# Designing a minibinder for a helix-turn-helix protein

The target was a helix-turn-helix domain-containing protein from Aurantimonadaceae.

Target sequence: MTEAEAVSLKEAARRVRLSVDTIRRLNAKHGIGRQMGPRSPIEVSMPAVVMLRHGDLEALELLRLGRRQEPAVRRYLELAGSVQG

Starting binder sequence: STYTRTATVEVTDKKGKTHTMTITLVSKPSDHKITSAVFDPKDRTAKVTFDGKVKAMDYFASGVDENGKEYDGVPMKNDDKNAVNVDLYPKQ

The predicted pose of the binder on its target:
């Protein structure tokens, strides 16, 4: 996850029309976020959230592997930039 | 030009107790009708099958149980191209 792609739980929830609790649970289940310390806010990868919103676990795995040039990943990188937020 | 479909499933909790849940799916490009909906307690997901090929990305989903408790629905890909899995997450 690059720093340009990291968003708050609230921002991710707004952009994909899910509750904050649901984004938190998706992070717990799929490991799409980070917390820099125990008192720091949780951030999630916006492309990963969009992939999960579309049910595309294959793209998510490619993202985890660093395969960002794959067309299957690139389309979500673009969608994450265009999702209303 | 949006299409709303609903299905009722029986959901079994970890204690074996059953509850009903109404799942709502909303799609703009697809007017396919639901032919079945079955809850899988092992994966805690509802497999919703349609009368034709569908894509999970085309749907928004939600759920409400018999007590009015609300759920976010997350459409997930199924190997059956006529079906979508809906993972259900309590909102509260």
């Amino acid at each position: 996850m690059t720093e340009a792609e990291a968003v708050s739980l609230k921002e991710a929830a707004r952009r994909v029309r899910l509750s904050v609790d649901t984004i938190r649970r998706l992070n717990a289940k799929h490991g799409i976020g980070r917390q820099m310390g125990p008192r720091s806010p949780i951030e999630v990868s916006m492309p990963a959230v969009v992939m999960l919103r579309h049910g595309d676990l294959e793209a998510l795995e490619l993202l985890r592997l660093g395969r960002r040039q794959e067309p299957a990943v690139r389309r979500y990188l673009e969608l994450a930039g265009s999702v209303q937020g | 030009s949006t299409y709303t479909r609903t299905a009722t499933v029986e959901v079994t909790d970890k204690k074996g107790k059953t509850h009903t849940m109404t799942i709502t799916l909303v799609s703009k490009p697809s007017d396919h009708k639901i032919t079945s909906a079955v809850f899988d307690p092992k994966d805690r997901t509802a497999k919703v099958t349609f009368d034709g090929k569908v894509k999970a990305m085309d749907y928004f989903a939600s759920g409400v149980d018999e007590n009015g408790k609300e759920y976010d629905g997350v459409p997930m890909k199924n190997d059956d191209k006529n079906a979508v899995n809906v993972d259900l997450y309590p909102k509260q």

Every structure here was a computed model of target and binder, and every binding outcome a prediction drawn from it rather than a measurement.

## The binder's later strands and loops

Round 1 made the mutation Y89F in the binder's seventh strand. Predicted binding was weaker than for the starting design, which served as the reference, meaning the best design so far. Phenylalanine kept the aromatic ring of Tyr89 and dropped its hydroxyl. Neither version could be placed reliably on the target, so the loss could not be traced to a contact.

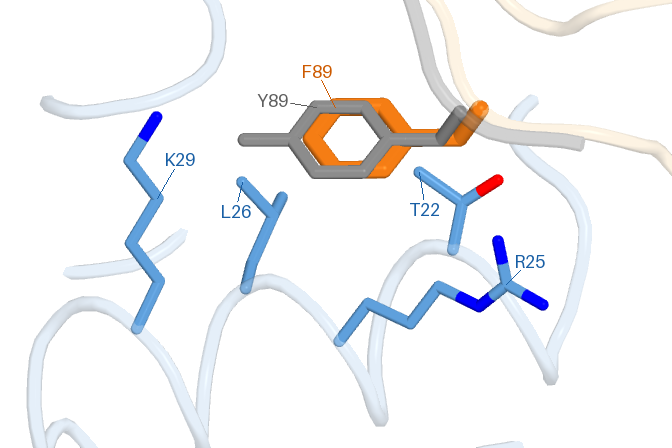
Y89F, with the old side chain in gray, the new one in orange, and target residues Thr22, Arg25, Leu26 and Lys29 in blue. Each close-up shows one of several predicted models, with close polar atoms joined by dashes; the discussion ignores those that don't recur across predictions.

Round 2 paired that mutation with one in the sixth strand, D72E/Y89F, and was predicted to diminish binding. Glutamate preserved the charge of the binder's Asp72 while adding a methylene of reach. The binding geometry remained uncertain, and since Y89F had already lost ground alone, the result said little about D72E.

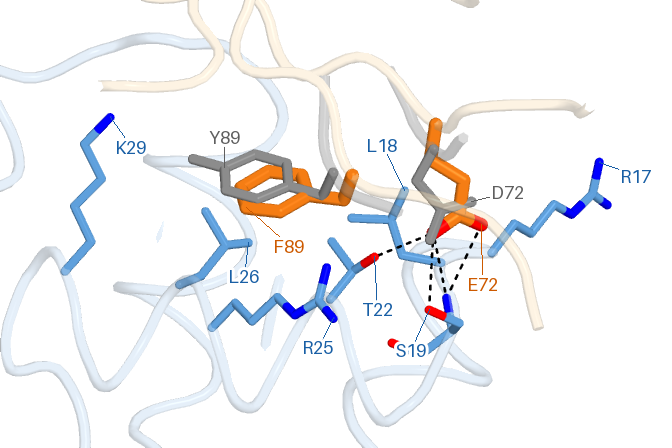
D72E/Y89F, shown with target residues including Leu18, Ser19, Thr22 and Arg25.

In round 3, G73P gave weaker predicted binding. Proline restricts the backbone and lacks an amide hydrogen, so it may have suited the binder's sixth strand poorly, but there was no dependable model of the complex to check that against.

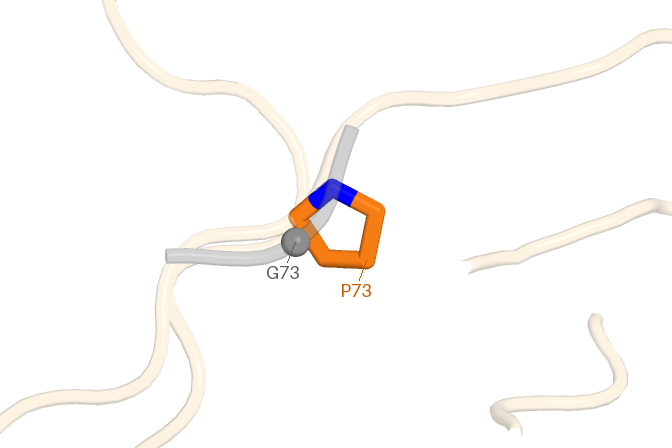
G73P, with the old binder laid onto the new pose and no target residue near enough to draw.

Round 4 tried V74L/K91L, and predicted binding fell. The binder gained a larger hydrophobic side chain in its sixth strand and lost a positive charge in its terminal loop. With its position on the target unresolved before and after, neither mutation could be singled out.

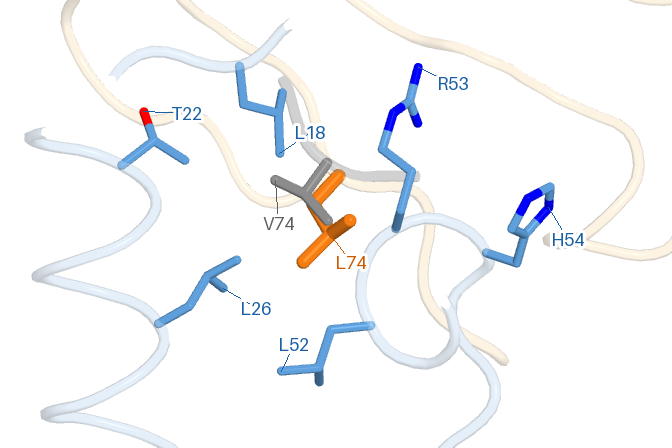
V74L among target residues including Leu18, Thr22, Leu26 and Leu52.

M76W/Y89V, in round 5, was predicted to diminish binding. A bulky indole replaced the binder's flexible Met76, while a short, branched side chain replaced the ring of Tyr89. Both altered the shape of the strand surface considerably, but no trustworthy contacts showed which mattered.

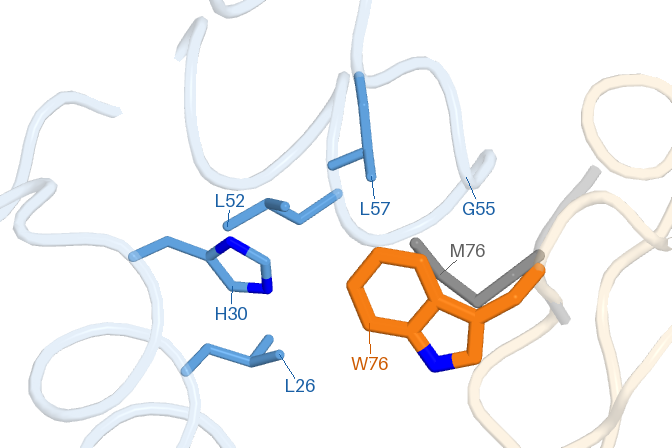
M76W beside target residues Leu26, His30, Leu52, Gly55 and Leu57.

Round 6 introduced F60I/D72P, for which predicted binding was weaker. The pair removed an aromatic ring from the binder's fifth strand and exchanged an acid for proline in the sixth. Proline may have disturbed that strand, although the uncertain placement left this a guess.

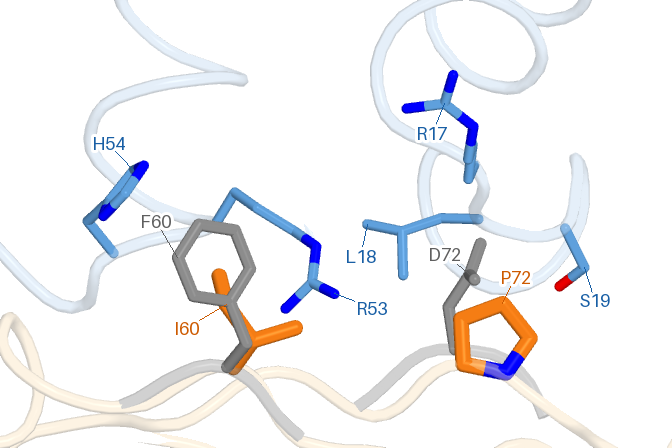
F60I/D72P, with the old binder laid onto the new pose, near target residues Arg17, Leu18, Ser19, Arg53 and His54.

With Y59T/V74A in round 7, predicted binding declined. Both mutations trimmed binder side chains, Tyr59 in a loop and Val74 in the sixth strand, leaving less surface available to bury. Again, no well-defined complex emerged to explain the result.

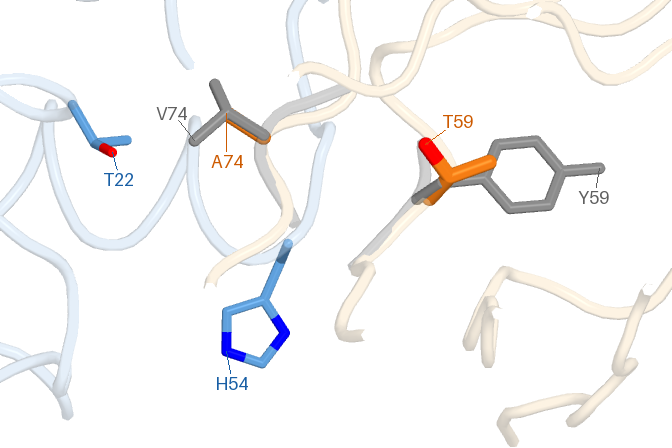
Y59T/V74A, with the old binder superimposed on the new pose, alongside target residues Thr22 and His54.

Round 8 changed the binder's last residue with Q92P and left predicted binding essentially unchanged. Gln92 had no reliable position against the target, whereas Pro92 rested against the target's Asp21. That contact brought no evident advantage, and the starting design remained the reference.

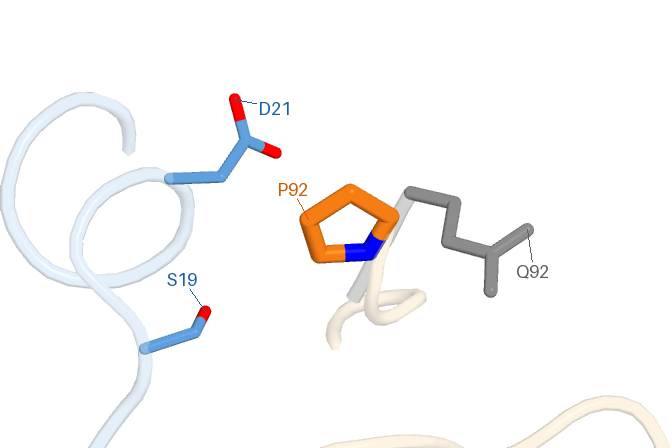
Q92P next to target residues Ser19 and Asp21.

## Around the target's His54 and Ser19

Round 9 placed M57R in a binder loop, and predicted binding was far stronger. Where the Met57 design had lacked a convincing placement, Arg57 now lay against His54, at the end of a target helix. Arginine offers a long aliphatic stem and a flat guanidinium group, both of which can sit well against a histidine ring. That fit may have helped settle the binder into one orientation, though the contact alone hardly explained so large a gain. The M57R design became the reference.

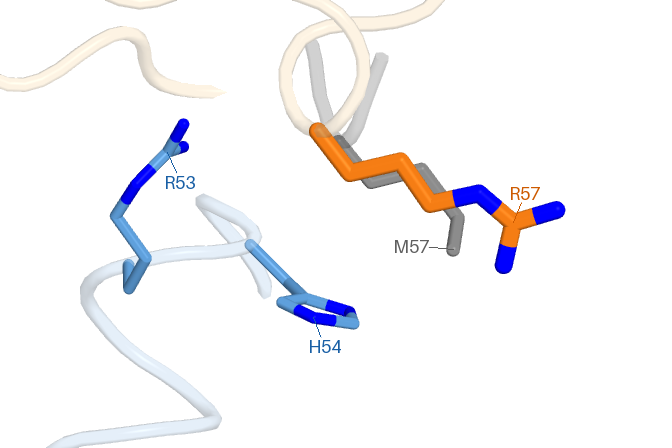
M57R beside target residues Arg53 and His54.

Round 10 added R44E/D72E, which was predicted to boost binding. Binder position 44, in the fourth strand, made no consistent target contact with either side chain. The binder's Asp72 had touched the target's Leu18 and Thr22 and formed hydrogen bonds with Ser19, Thr22 and the Ser19 backbone. Glu72 retained those bonds and the Leu18 contact, but no longer packed against Thr22.

A carboxylate suits this spot, where a target loop enters a helix and offers hydroxyl and backbone donors. Still, the contacts did not reveal why the pair helped, and this round could not divide the credit. Both mutations were carried forward.

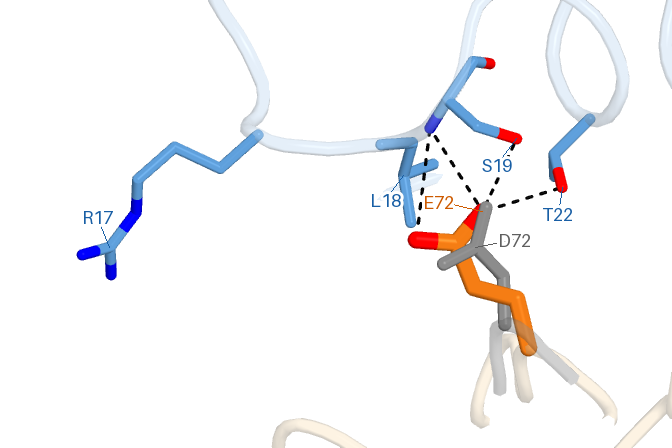
D72E with target residues Arg17, Leu18, Ser19 and Thr22.

## Charged positions in and beyond the interface

In round 11, K77H made predicted binding far weaker. The binder's loop residue Lys77 had formed a backbone-to-backbone hydrogen bond with the target's Gly55, lain against Gly55 and Asp56, and made a salt bridge to Asp56, despite the target's positive Arg75 nearby. His77 kept only the backbone bond.

Other contacts shifted too. The binder's Tyr59 lost its backbone hydrogen bond to target Arg53, while binder Phe60 and Val74 came away from target Arg17 and Leu18, respectively. New hydrogen bonds from the backbones of binder Asp43 and Arg57, to target Lys29 and the His54 backbone, did not compensate. The shorter, stiffer histidine may have changed how the whole binder sat.

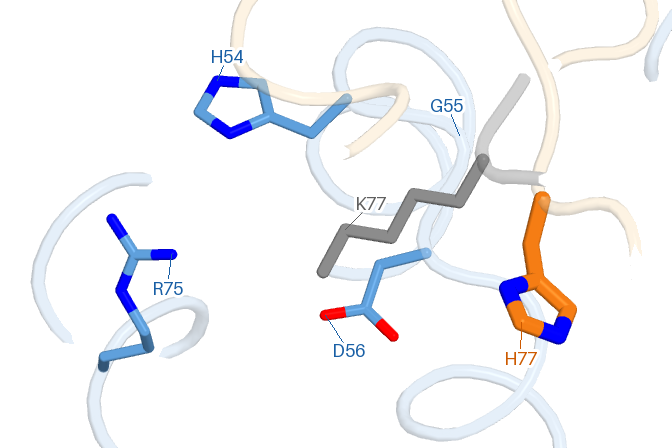
K77H near target residues His54, Gly55, Asp56 and Arg75.

Round 12 made D87E in the seventh strand, and predicted binding was stronger. The binder's Asp87 had already formed a salt bridge with the target's Lys29. Glu87 preserved it, nestled against Lys29 and neighbouring His30, and hydrogen-bonded to His30. The extra methylene plausibly let the same charge reach further along this target helix.

Elsewhere, the backbone of binder Asp43 gained a hydrogen bond to target Lys29, and binder Val74 met target Leu26. D87E joined the reference.

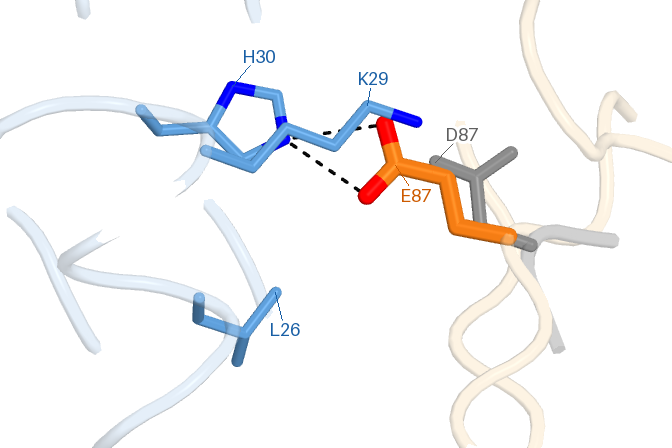
D87E alongside target residues Leu26, Lys29 and His30.

K28E, in round 13, made no appreciable difference to predicted binding. This binder loop position had no lasting contact with the target as either lysine or glutamate, which probably explained why it tolerated a charge reversal. The mutation was not kept.

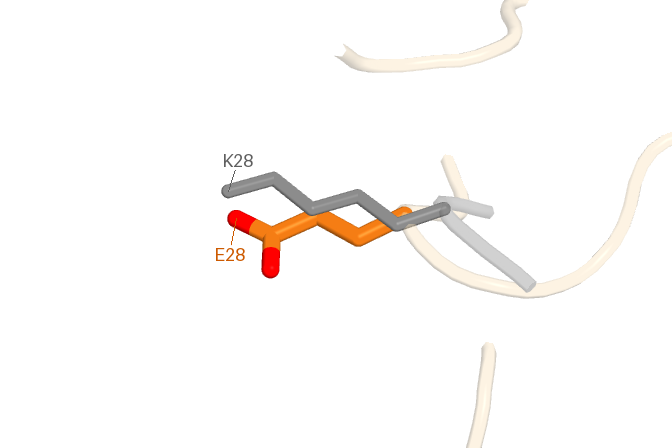
K28E, with no target residue close enough to be drawn.

## The patches at the target's Leu18 and Leu52

Round 14 returned to aspartate with E72D, which was predicted to diminish binding. The binder's Asp72 still hydrogen-bonded to target Ser19 and Thr22, and it pressed against Thr22, but it lacked Glu72's bond to the Ser19 backbone and its contact with target Leu18. The binder's Val74 also lost touch with Leu18.

This isolated one half of round 10 and supported glutamate at position 72 in this reference. Aspartate had reached the Ser19 backbone in an earlier design, so the longer side chain perhaps made that bond easier to maintain alongside the rest of the interface.

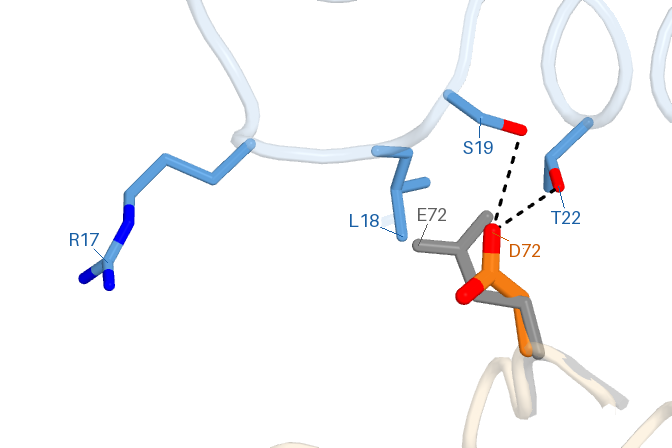
E72D with target residues Arg17, Leu18, Ser19 and Thr22.

Predicted binding was weaker with M76L in round 15. From the sixth strand, the binder's Met76 had fitted against a nonpolar patch formed by the target's Leu52, Gly55 and Leu57. Leu76 touched Gly55 and Leu57 but missed Leu52. Leucine is also hydrophobic, yet it is shorter and branched, suggesting that this patch rewarded methionine's slender reach. The tryptophan of round 5 was consistent with that reading, though it came with another mutation and no reliable structure.

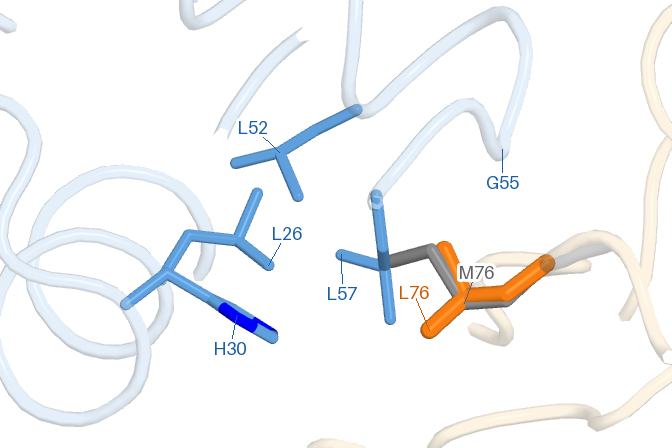
M76L among target residues Leu26, His30, Leu52, Gly55 and Leu57.

Round 16 tested E72K, and predicted binding dropped sharply. The binder's Glu72 had engaged the target's Leu18, Ser19 and Thr22, but with Lys72 the binder could no longer be positioned with any certainty. Lysine's charged amine cannot accept hydrogen bonds as a carboxylate does, so the mutation likely removed an anchor at the start of the target helix.

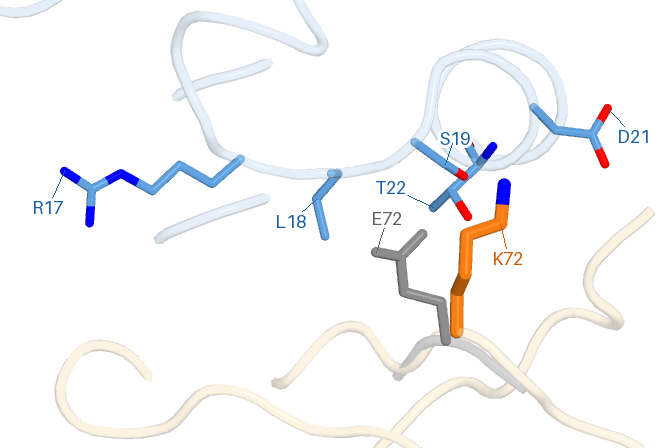
E72K, with the variant laid onto the earlier design's pose, near target residues Arg17, Leu18, Ser19, Asp21 and Thr22.

## Along the target's Gly55 loop

In round 17, A56Y was predicted to diminish binding greatly. The binder's loop residue Ala56 had only grazed the target's Arg53, His54 and Gly55. Tyr56 made fuller contact, with target His54, Gly55 and Asp56, and the binder's Arg57 gained a salt bridge to Asp56.

However, Arg57 left His54, binder Tyr59 lost its backbone hydrogen bond to target Arg53, and binder Phe60 parted from target Arg17. The large ring appeared to win its own contacts by displacing more useful ones. A lightly touching alanine does not always mark a space that needs filling.

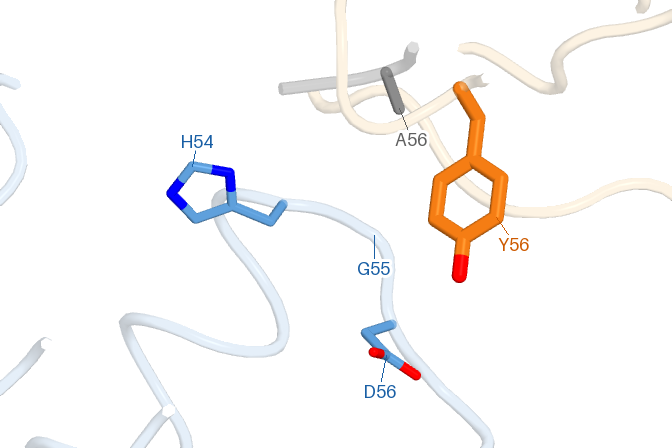
A56Y beside target residues His54, Gly55 and Asp56.

Round 18 combined K77T/P90D and gave weaker predicted binding. The binder's Thr77 retained the backbone-to-backbone bond with target Gly55 and added a hydrogen bond to that same backbone, but gave up lysine's packing along the loop and its salt bridge to target Asp56. In the seventh strand, binder Asp90 formed a salt bridge with target Arg25, against which Pro90 had rested.

The binder's Arg57 gained a backbone-to-backbone bond with target His54, while binder Phe60 and Val74 lost their respective contacts with target Arg17 and Leu18. The new polar interactions seemingly failed to repay the lost packing, although the two mutations could not be judged separately.

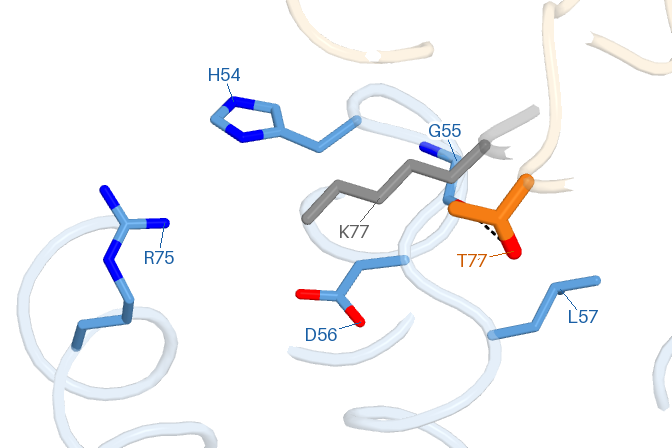
K77T with target residues His54, Gly55, Asp56, Leu57 and Arg75.

Round 19 reversed a charge with K77E, and predicted binding stayed about the same. The binder's Glu77 kept both the backbone bond and the packing with target Gly55, but no longer interacted with target Asp56. Binder Glu72 gained packing against target Ser19, and binder Phe60 lost its contact with target Arg17.

The Asp56 salt bridge therefore looked dispensable, perhaps because losing it was offset by removing a positive charge near the target's Arg75. What lysine and glutamate shared, and histidine and threonine lacked, was a flexible stem lying against Gly55. The reference kept Lys77.

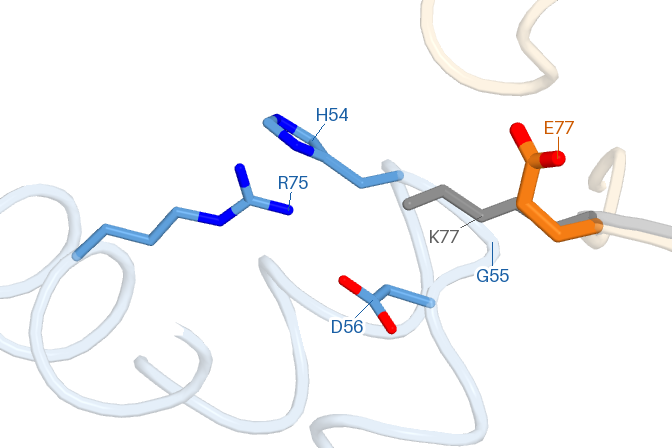
K77E near target residues His54, Gly55, Asp56 and Arg75.

## The whole interface

The best design was the one from round 12, carrying R44E/M57R/D72E/D87E. Its predicted binding was far stronger than that of the starting design, and its interface was modelled with confidence.

Final binder sequence: STYTRTATVEVTDKKGKTHTMTITLVSKPSDHKITSAVFDPKDETAKVTFDGKVKARDYFASGVDENGKEYEGVPMKNDDKNAVNVELYPKQ

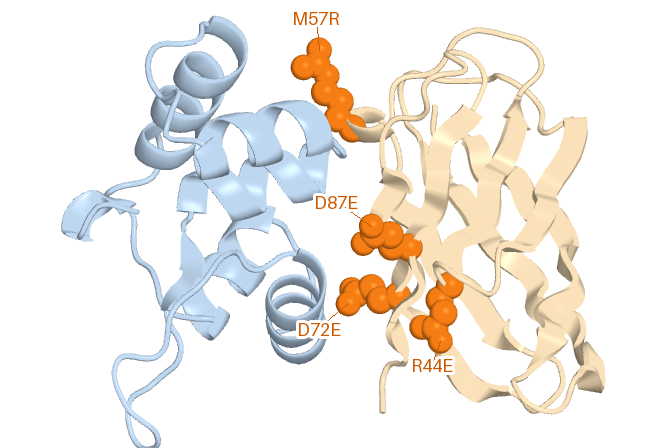
The final complex, with the target in pale blue, the binder in pale orange, and the side chains that differ from the start as orange spheres.

The predictions favored a binder with Arg57 against the target's His54 and two well-placed glutamates: Glu72 at the target's Ser19 and Thr22, and Glu87 at its Lys29 and His30. At both acidic positions, glutamate did better than aspartate when compared directly. The binder's Glu44 came along without evidence of a benefit of its own.

Nonpolar contacts filled out the modelled interface. The predictions preferred long, flexible Met76 on the binder against the target's Leu52, Gly55 and Leu57. Binder Val74 covered target Leu18 and Leu26, and binder Tyr89 lay against target Thr22, Arg25 and Leu26, although alternatives at those two positions were tried only in poorly defined complexes. Beside the target's Gly55, the favored binder residues were a small alanine at 56 and a flexible side chain of either charge at 77.

The changes to avoid, on these predictions, were a positive charge at binder position 72, a bulky ring at 56, histidine at 77, leucine at 76 and, more tentatively, proline in the sixth strand. Added contacts did not pay when neighbouring ones gave way, especially the binder's Tyr59 backbone bond to target Arg53 or its Val74 contact with target Leu18.